The target is a TrkA C-terminal domain-containing protein from Actinomycetes.

Target sequence: MGERVAHRVTGRMLDFIEFEDDYAMVKTRAPAEAVGMPLDQSRLRSKYGVTVVGVKRPGEGFSYATADTVINRGDVVILAGRTSEVERVADLT

Starting nanobody, numbered sequentially along the chain: DVQLVESGGGLVQPGGSLRLSCAASESLFNIPVMAWYRQGPGEQRELVAVIFFEGFAIYADSVKGRFTISRDNAKNMVYLLMSNLRPEDTAVYYCNRNKNAPWGQGTQVTVSS

The two are predicted to dock like this:
């Protein structure tokens, strides 16, 4: 609870929604550690339990992410997972 | 805080359609994420669909392919178009920007023959 408020105050997490059962989705810049590789080769799910559900390149619309999606520096992503992990990954960007 | 008024619910037969509306008291240009939730009898409130400012939408598996969330930022409206309704969709439907924000009264959807 307090960590989510702090992230909103700092402005790093621009678009954020919480659900019941401690789950959230956030729109944020692509996490650096997942850039340049297919999502199934990234460690976002295994390390953080966080899934990339959408990707937006600059100047384009959002598309749904798949295991083969490669995200680039400058992309915007939508992350889903447990609230604390989503916030943690969003802060790494 | 933002006041939200849900409407458009009613009694419908299985296989039918309804469009729910959510009127916001504040400009949707200031609310980047909106969602529809539902609560069946004796159940916890559950997420149905999420829509981001740009129109990107995410759906619960149980409604994927049958429901469409949309938003009209100029009219301060969020919609949920429900198609191919099933008895399991019977619930009070709520819109909200976050689970911690005040909830409206919701709108009842009843799917029954």
């Amino acid at each position: 609870m307090g960590e989510r408020v702090a992230h909103r105050v700092t402005g790093r997490m621009l678009d954020f929604i919480e659900f019941e059962d401690d789950y959230a989705m956030v729109k944020t810049r692509a996490p650096a550690e997942a850039v340049g590789m297919p999502l199934d080769q990234s460690r976002l799910r295994s390390k953080y339990g966080v899934t990339v559900v959408g990707v937006k390149r600059p100047g384009e619309g959002f598309s749904y992410a798949t295991a083969d999606t490669v995200i680039n520096r400058g992309d915007v992503v939508i992350l889903a997972g447990r609230t604390s992990e989503v916030e943690r990954v969003a802060d790494l960007t | 805080d933002v006041q939200l008024v849900e409407s458009g619910g009613g009694l419908v037969q299985p296989g039918g359609s309804l469009r729910l509306s959510c009127a916001a008291s504040e400009s949707l240009f200031n609310i980047p994420v909106m969602a529809w939730y539902r609560q069946g009898p004796g159940e916890q409130r559950e997420l149905v669909a999420v829509i981001f400012f740009e129109g990107f939408a995410i759906y619960a598996d149980s409604v994927k392919g049958r429901f469409t969330i949309s938003r009209d930022n100029a009219k301060n409206m969020v919609y949920l178009l429900m198609s191919n309704l099933r008895p399991e969709d019977t619930a009070v439907y709520y819109c909200n920007r976050n689970k911690n924000a005040p909830w409206g009264q919701g709108t009842q959807v009843t799917v029954s023959s």

Every structure and effect described here is computed, and none comes from a measurement.

## Candidate 1: Val33Trp and Phe56Tyr

When Val33Trp and Phe56Tyr are introduced, the predicted complex is weaker. In the binder's CDR1, Val33 rests against target Asp15 and Ile17, while Phe56 in CDR2 lies against target Gly54, Phe62, Ser63, Tyr64 and Ile78. The candidate cannot be placed reliably, so either the bulky indole or the added hydroxyl could be responsible. The starting sequence remains the template, meaning the best design so far.

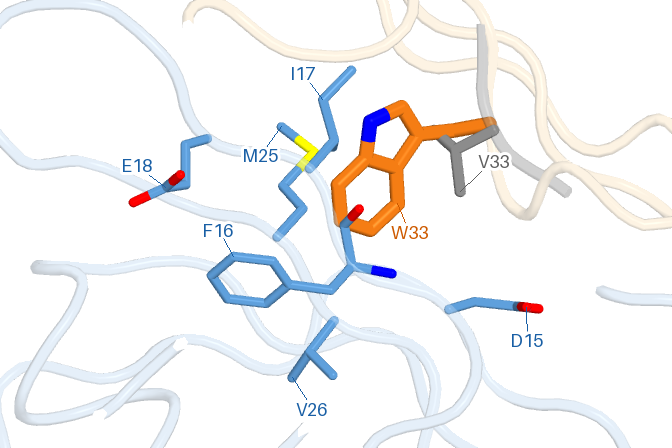
Val33Trp is overlaid on the earlier pose near target Asp15, Ile17 and Met25, with the old side chain gray, the new one orange and target residues blue. Here and below, any dashes link polar atoms that lie close in one sampled model; some don't hold up in repeat predictions, and the text doesn't count them.

## Candidate 2: Val33Met

The bottom line on Val33Met is poorer predicted binding. No dependable pose emerges, but this time the replacement stands alone. Compact, branched valine probably fits against the target strand carrying Asp15 and Ile17 better than a longer side chain does. Val33 stays.

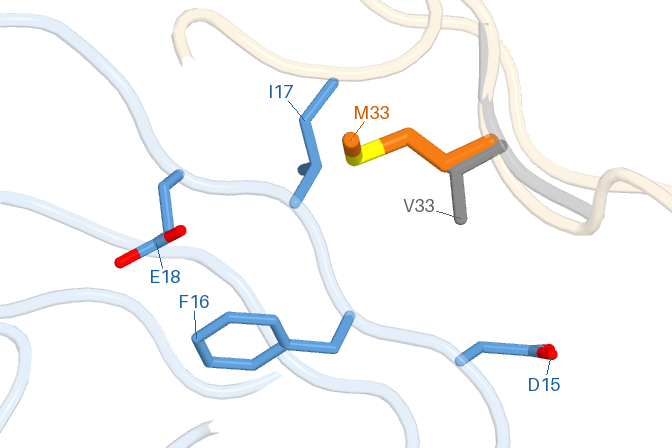
Val33Met is overlaid on the earlier pose beside target Asp15 through Glu18.

## Candidate 3: Lys99Ile and Asn100Arg

Introducing Lys99Ile and Asn100Arg into CDR3 increases the binder's predicted affinity. Ile99 keeps lysine's contacts with target Glu18, Phe19 and Glu20 and adds a hydrogen bond between its backbone and that of Glu18. Isoleucine favors an extended backbone, which may suit pairing with a strand. Arg100 exchanges asparagine's hydrogen bond to target Glu18 for a salt bridge and packing. Either could supply the gain, and both enter the template.

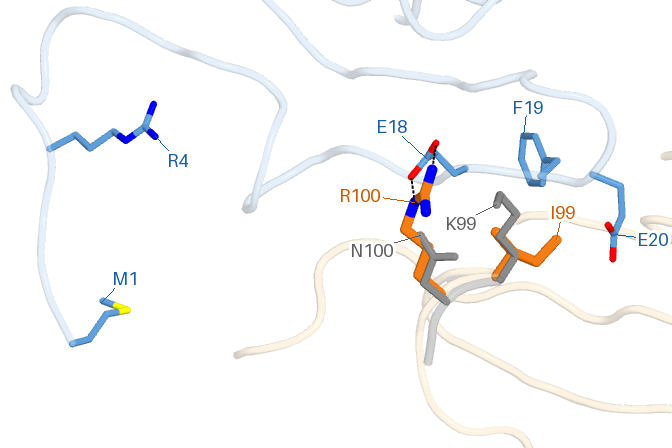
Lys99Ile and Asn100Arg are shown with target Glu18, Phe19 and Glu20.

## Candidate 4: Glu54Thr and Arg97Tyr

Glu54Thr with Arg97Tyr is flagged by the prediction as far looser than the template. Glu54 in CDR2 forms a salt bridge with target Lys27 and touches target Phe62, whereas Arg97 in CDR3 only grazes target Ile17. Neutral threonine cannot keep that charge pair, a plausible cost, but without a reliable pose or separate tests the tyrosine is also suspect. Neither is kept.

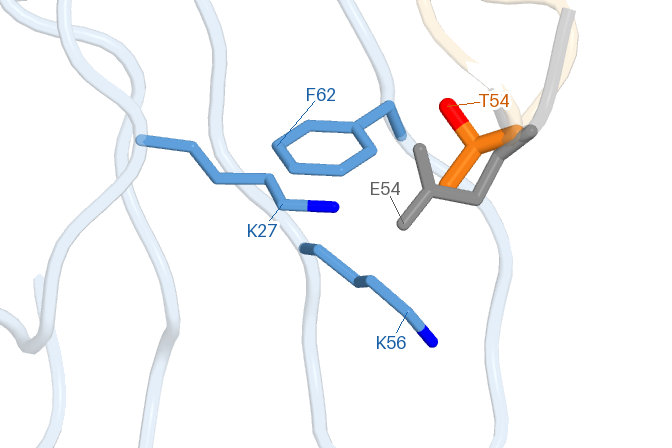
Glu54Thr is overlaid on the earlier pose near target Lys27, Lys56 and Phe62.

## Candidate 5: Phe56Leu and Ala57Trp

For Phe56Leu with Ala57Trp, the computed call is far worse. Binder Phe56 spreads its ring across the target loop from Phe62 to Tyr64, and neighboring Ala57 makes a backbone hydrogen bond to that tyrosine. Leucine offers less flat surface, and tryptophan may crowd this close approach, though the new arrangement is too uncertain to tell. The template stands.

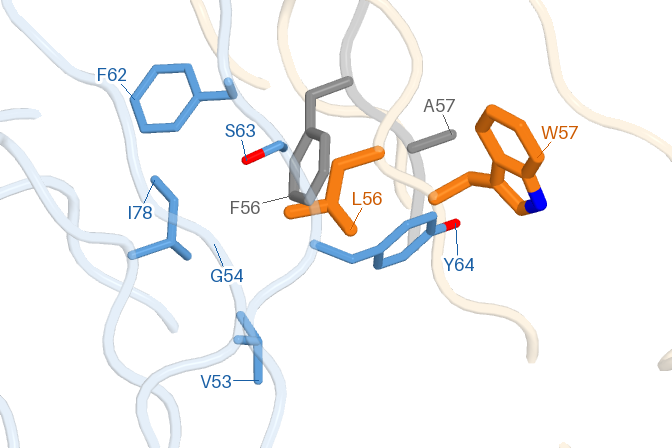
Phe56Leu and Ala57Trp are shown with target Phe62, Ser63, Tyr64 and Ile78.

## Candidate 6: Pro32Arg

With Pro32Arg, the binder is predicted to hold the target more firmly. Arginine preserves this CDR1 position's packing against target Leu14 and Asp15 and adds a salt bridge to Asp15. There are costs: Arg32 sits near positive target Lys27, binder Glu54 now lies near negative Asp15, and binder Arg100 loses its packing against target Glu18. The new charge pair apparently outweighs them, and Arg32 joins the template.

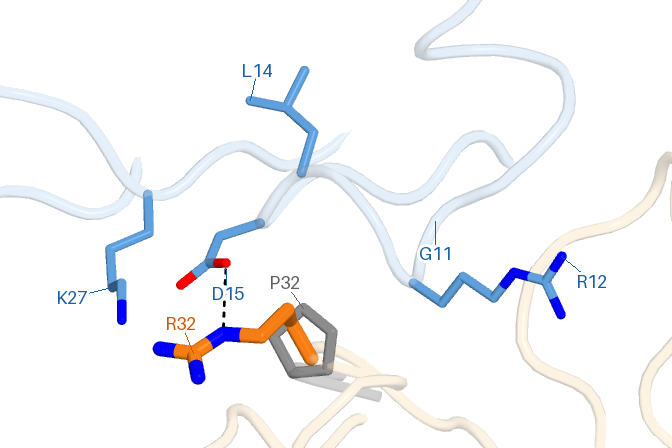
Pro32Arg is shown with target Leu14, Asp15 and Lys27.

## Candidate 7: Arg32Trp and Phe56Leu

When Arg32Trp and Phe56Leu are introduced, the modelled complex is far weaker and has no settled pose. Tryptophan cannot form arginine's salt bridge to target Asp15, and leucine removes the ring lying against target Phe62 and Tyr64. A second loss involving Leu56 casts suspicion on it, although it has company both times. The pair is dropped.

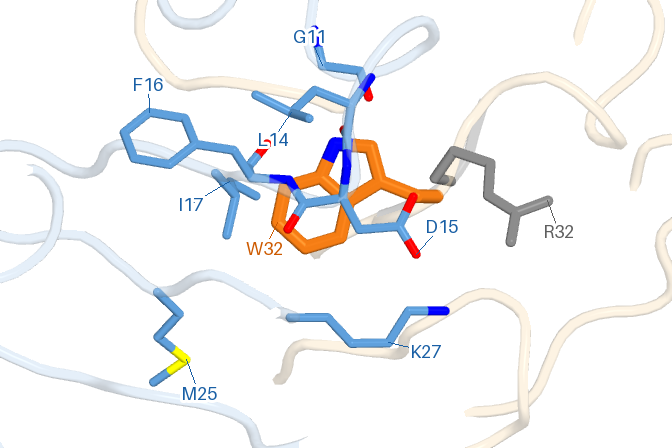
Arg32Trp is overlaid on the earlier pose near target Leu14, Asp15 and Lys27.

## Candidate 8: Phe52Ile and Phe56Ser

The bottom line on Phe52Ile with Phe56Ser is much poorer predicted binding. Both CDR2 rings meet target Ile78, with Phe52 also reaching target Lys27 and Phe56 covering the target loop. The candidate's placement is unresolved, but shrinking both side chains probably gives up much buried nonpolar surface. The template keeps both phenylalanines.

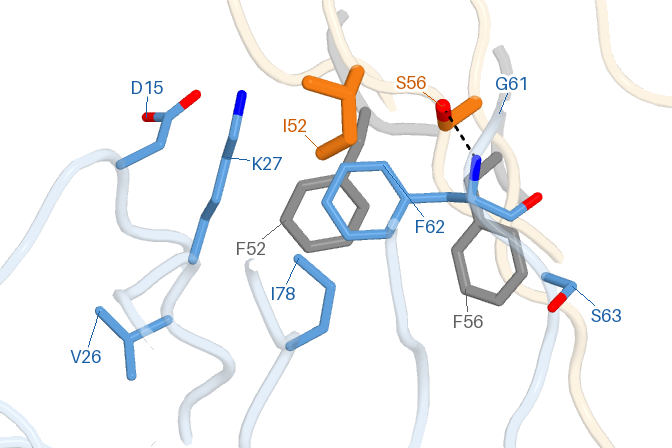
Phe52Ile and Phe56Ser are shown with target Lys27, Phe62, Ser63 and Ile78.

## Candidate 9: Glu26Gln and Ile99Asn

Introducing Glu26Gln and Ile99Asn sharply decreases predicted affinity. Glu26 in CDR1 has a salt bridge to target Arg12, while glutamine finds no lasting partner. Asn99 still touches target Glu18 and Phe19 but loses the backbone hydrogen bond and the contact with Glu20.

The framework contacts shift too: binder Tyr37 gains a hydrogen bond to the target Glu18 backbone, but binder Glu46 comes near like-charged target Glu20. In CDR2, Val50 and Glu54 lose packing. The damage may therefore be spread across the interface, and neither replacement is kept.

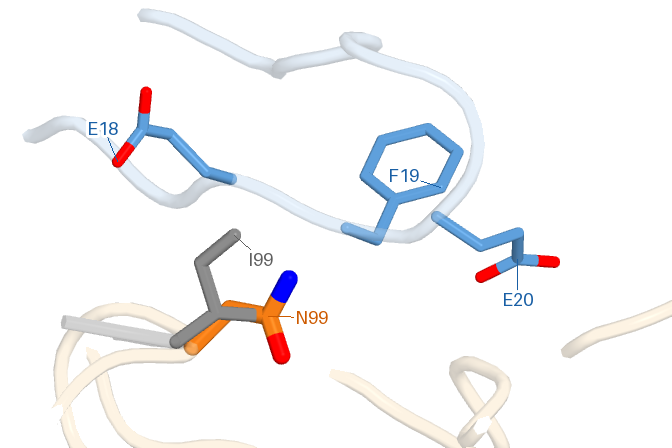
Ile99Asn is shown with target Glu18, Phe19 and Glu20.

## Candidate 10: Arg97Tyr and Ile99Phe

Arg97Tyr with Ile99Phe is flagged as far looser than the template in the prediction. Tyrosine removes a positive charge near target Arg12, which might seem helpful, yet no trustworthy pose results. Two new rings in CDR3 may be too bulky to preserve the backbone pairing of binder Ile99 with target Glu18. The template is unchanged.

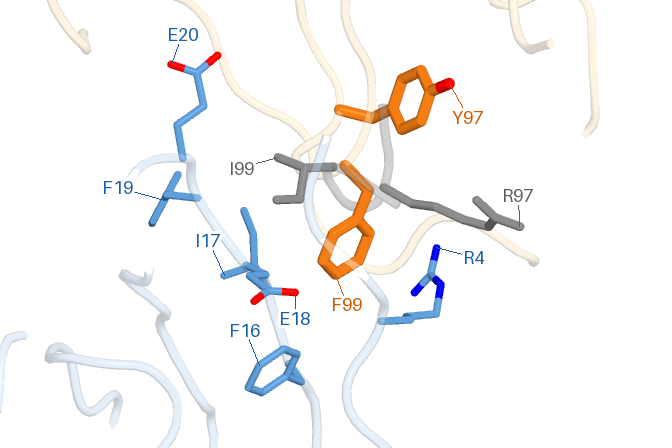
Arg97Tyr and Ile99Phe are shown with target Phe16 through Glu20.

## Candidate 11: Arg32His and Ile58Val

For Arg32His with Ile58Val, the computed call is better. Histidine trades arginine's packing and salt bridge for a hydrogen bond to target Asp15, and the like-charge encounter with target Lys27 disappears. Binder Val33 gains a backbone hydrogen bond to Asp15, and binder Glu54 no longer sits close to that aspartate.

In CDR2, Val58 touches target Met25 as isoleucine does, while Phe56 gains target Val53 and lets go of Ser63. Less repulsion and more hydrogen bonding may explain the gain, but the replacements are not tested separately. Both enter the template.

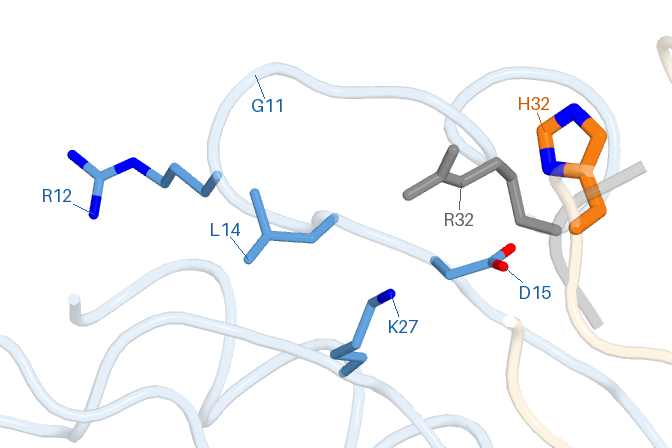
Arg32His is shown with target Leu14, Asp15 and Lys27.

## Candidate 12: Phe52Tyr and Arg100Leu

With Phe52Tyr and Arg100Leu, the binder is expected to hold the target far less firmly. Binder Phe52 nestles among target Met25, Lys27 and Ile78, where a hydroxyl might be buried without a partner. Leucine also forfeits the salt bridge from binder Arg100 to target Glu18. No reliable pose distinguishes these explanations, and both replacements are discarded.

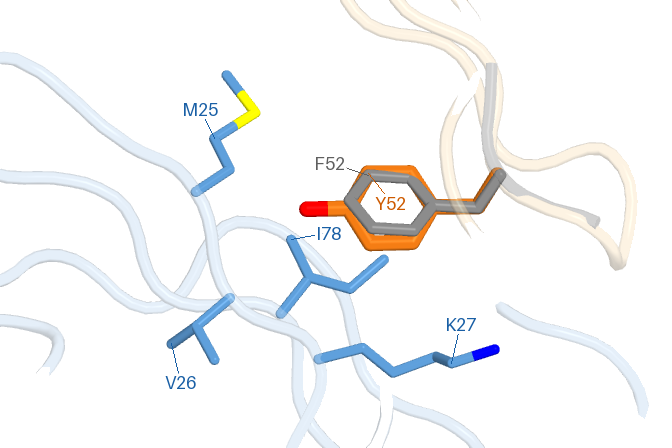
Phe52Tyr is overlaid on the earlier pose near target Met25, Val26, Lys27 and Ile78.

## Candidate 13: Val58Ile and Arg97Lys

When Val58Ile and Arg97Lys are introduced, the predicted complex is far weaker. Binder position 58 still meets target Met25, and lysine, like arginine, only brushes target Ile17. Binder Phe52 loses target Met25 while Phe56 regains target Ser63. These small shifts do not explain so large a drop from two conservative replacements. Val58 and Arg97 stay.

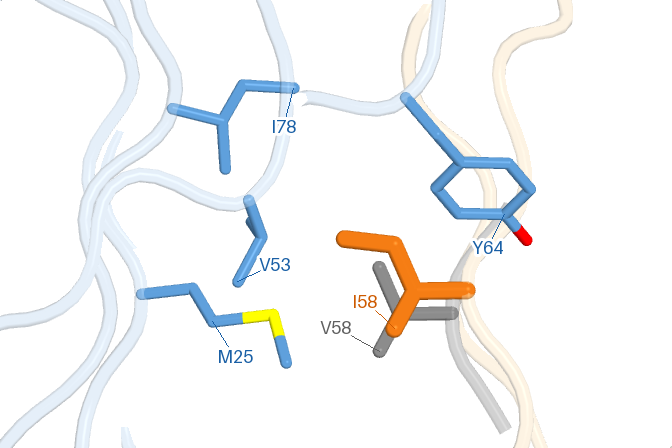
Val58Ile is shown with target Met25, Val53, Tyr64 and Ile78.

## Candidate 14: Phe52Trp and Arg100Asn

The bottom line on Phe52Trp with Arg100Asn is improved predicted binding. The larger ring retains target Met25, Lys27 and Ile78 and extends to Asp15, Ile17 and Val26, spanning several strands. Restoring asparagine at binder position 100 gives up the salt bridge to target Glu18, but binder Asn98 now hydrogen bonds to both the side chain and the backbone of that glutamate. Broader packing and rearranged polar contacts may each contribute, and both replacements enter the template.

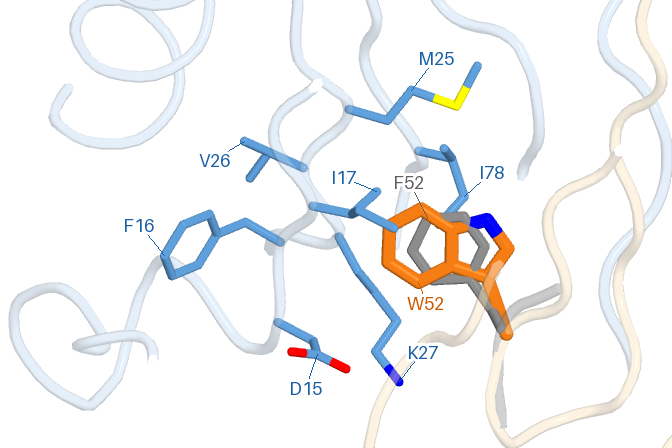
Phe52Trp is shown with target Asp15, Ile17, Met25, Val26, Lys27 and Ile78.

## Candidate 15: Pro102Glu

Introducing Pro102Glu into CDR3 greatly decreases predicted affinity. Neither side chain holds a stable contact with the target, yet contacts elsewhere vanish. Binder Val33 loses its backbone hydrogen bond to target Asp15. Binder Arg97, which in this template forms a salt bridge to Asp15 and a hydrogen bond to the target Phe16 backbone, loses both. Rigid proline may shape the loop, or the new negative charge may draw Arg97 away. Pro102 stays.

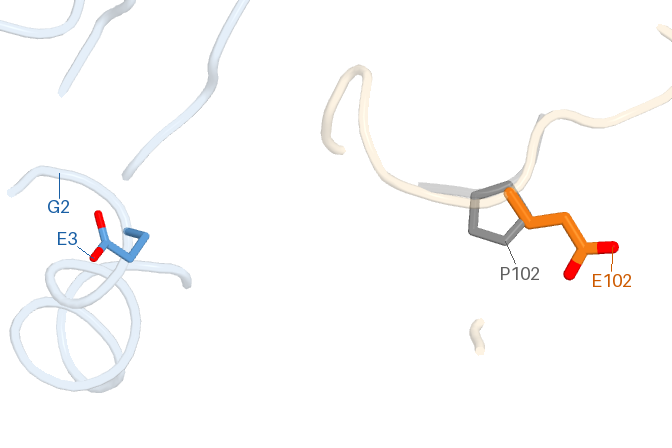
Pro102Glu is shown with target Gly2 and Glu3.

## Candidate 16: Leu28Lys and Pro102Glu

Leu28Lys with Pro102Glu is flagged by the prediction as far looser than the template. Neither position engages the target steadily, before or after. Even so, binder His32 and Val33 lose their hydrogen bonds to target Asp15, and Trp52 loses touch with target Val26. Pro102Glu is very costly alone, so the effect of Lys28 in CDR1 cannot be judged. Neither is kept.

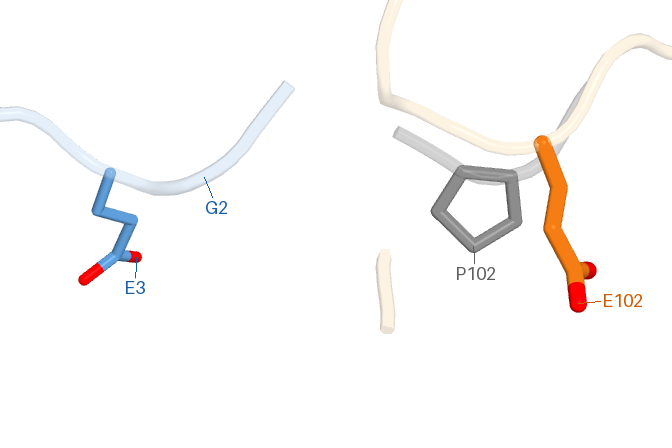
Pro102Glu in this candidate is shown with target Gly2 and Glu3.

## The resulting design

Candidate 14 is the best overall and is predicted to bind far better than the start. It carries Pro32His, Phe52Trp, Ile58Val and Lys99Ile, with position 100 back at its original asparagine.

Final sequence: DVQLVESGGGLVQPGGSLRLSCAASESLFNIHVMAWYRQGPGEQRELVAVIWFEGFAVYADSVKGRFTISRDNAKNMVYLLMSNLRPEDTAVYYCNRNINAPWGQGTQVTVSS

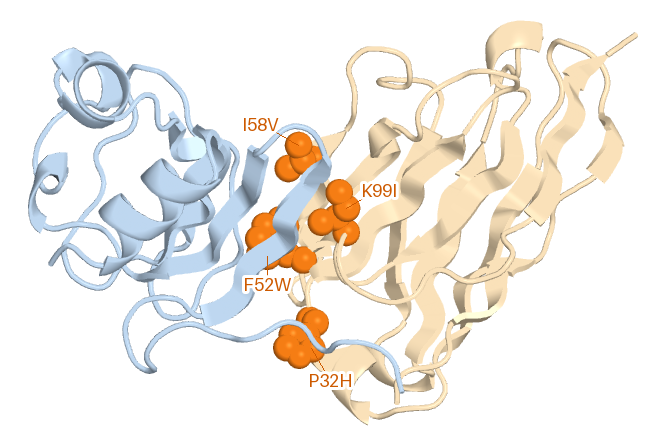
The whole final complex shows the target in pale blue and the binder in pale orange, with side chains that differ from the start as orange spheres.

## What the target wants

The predictions favor a binder that lines the target strand from Asp15 to Glu20 with polar partners. Binder His32, the Val33 backbone and Arg97 engage target Asp15, while Asn98 and the Ile99 backbone engage target Glu18. Between these anchors, compact Val33 meets target Ile17, and just beyond them binder Tyr37, Leu47, Val50 and Ile99 surround target Phe19.

In CDR2, the predictions favor a broad tryptophan at 52 across the target strands and phenylalanine at 56 against the target loop. These are supported by acidic Glu54 facing target Lys27, small Ala57 beside target Tyr64, and nonpolar Val58 on target Met25.

The clearest things to avoid are methionine at binder position 33 and glutamate at 102, each predicted to hurt alone. Replacing Phe56 or Arg97, removing the charge at 26 or 54, and putting isoleucine or tyrosine at 52 or asparagine or phenylalanine at 99 also look unfavorable, although that evidence comes only from paired replacements.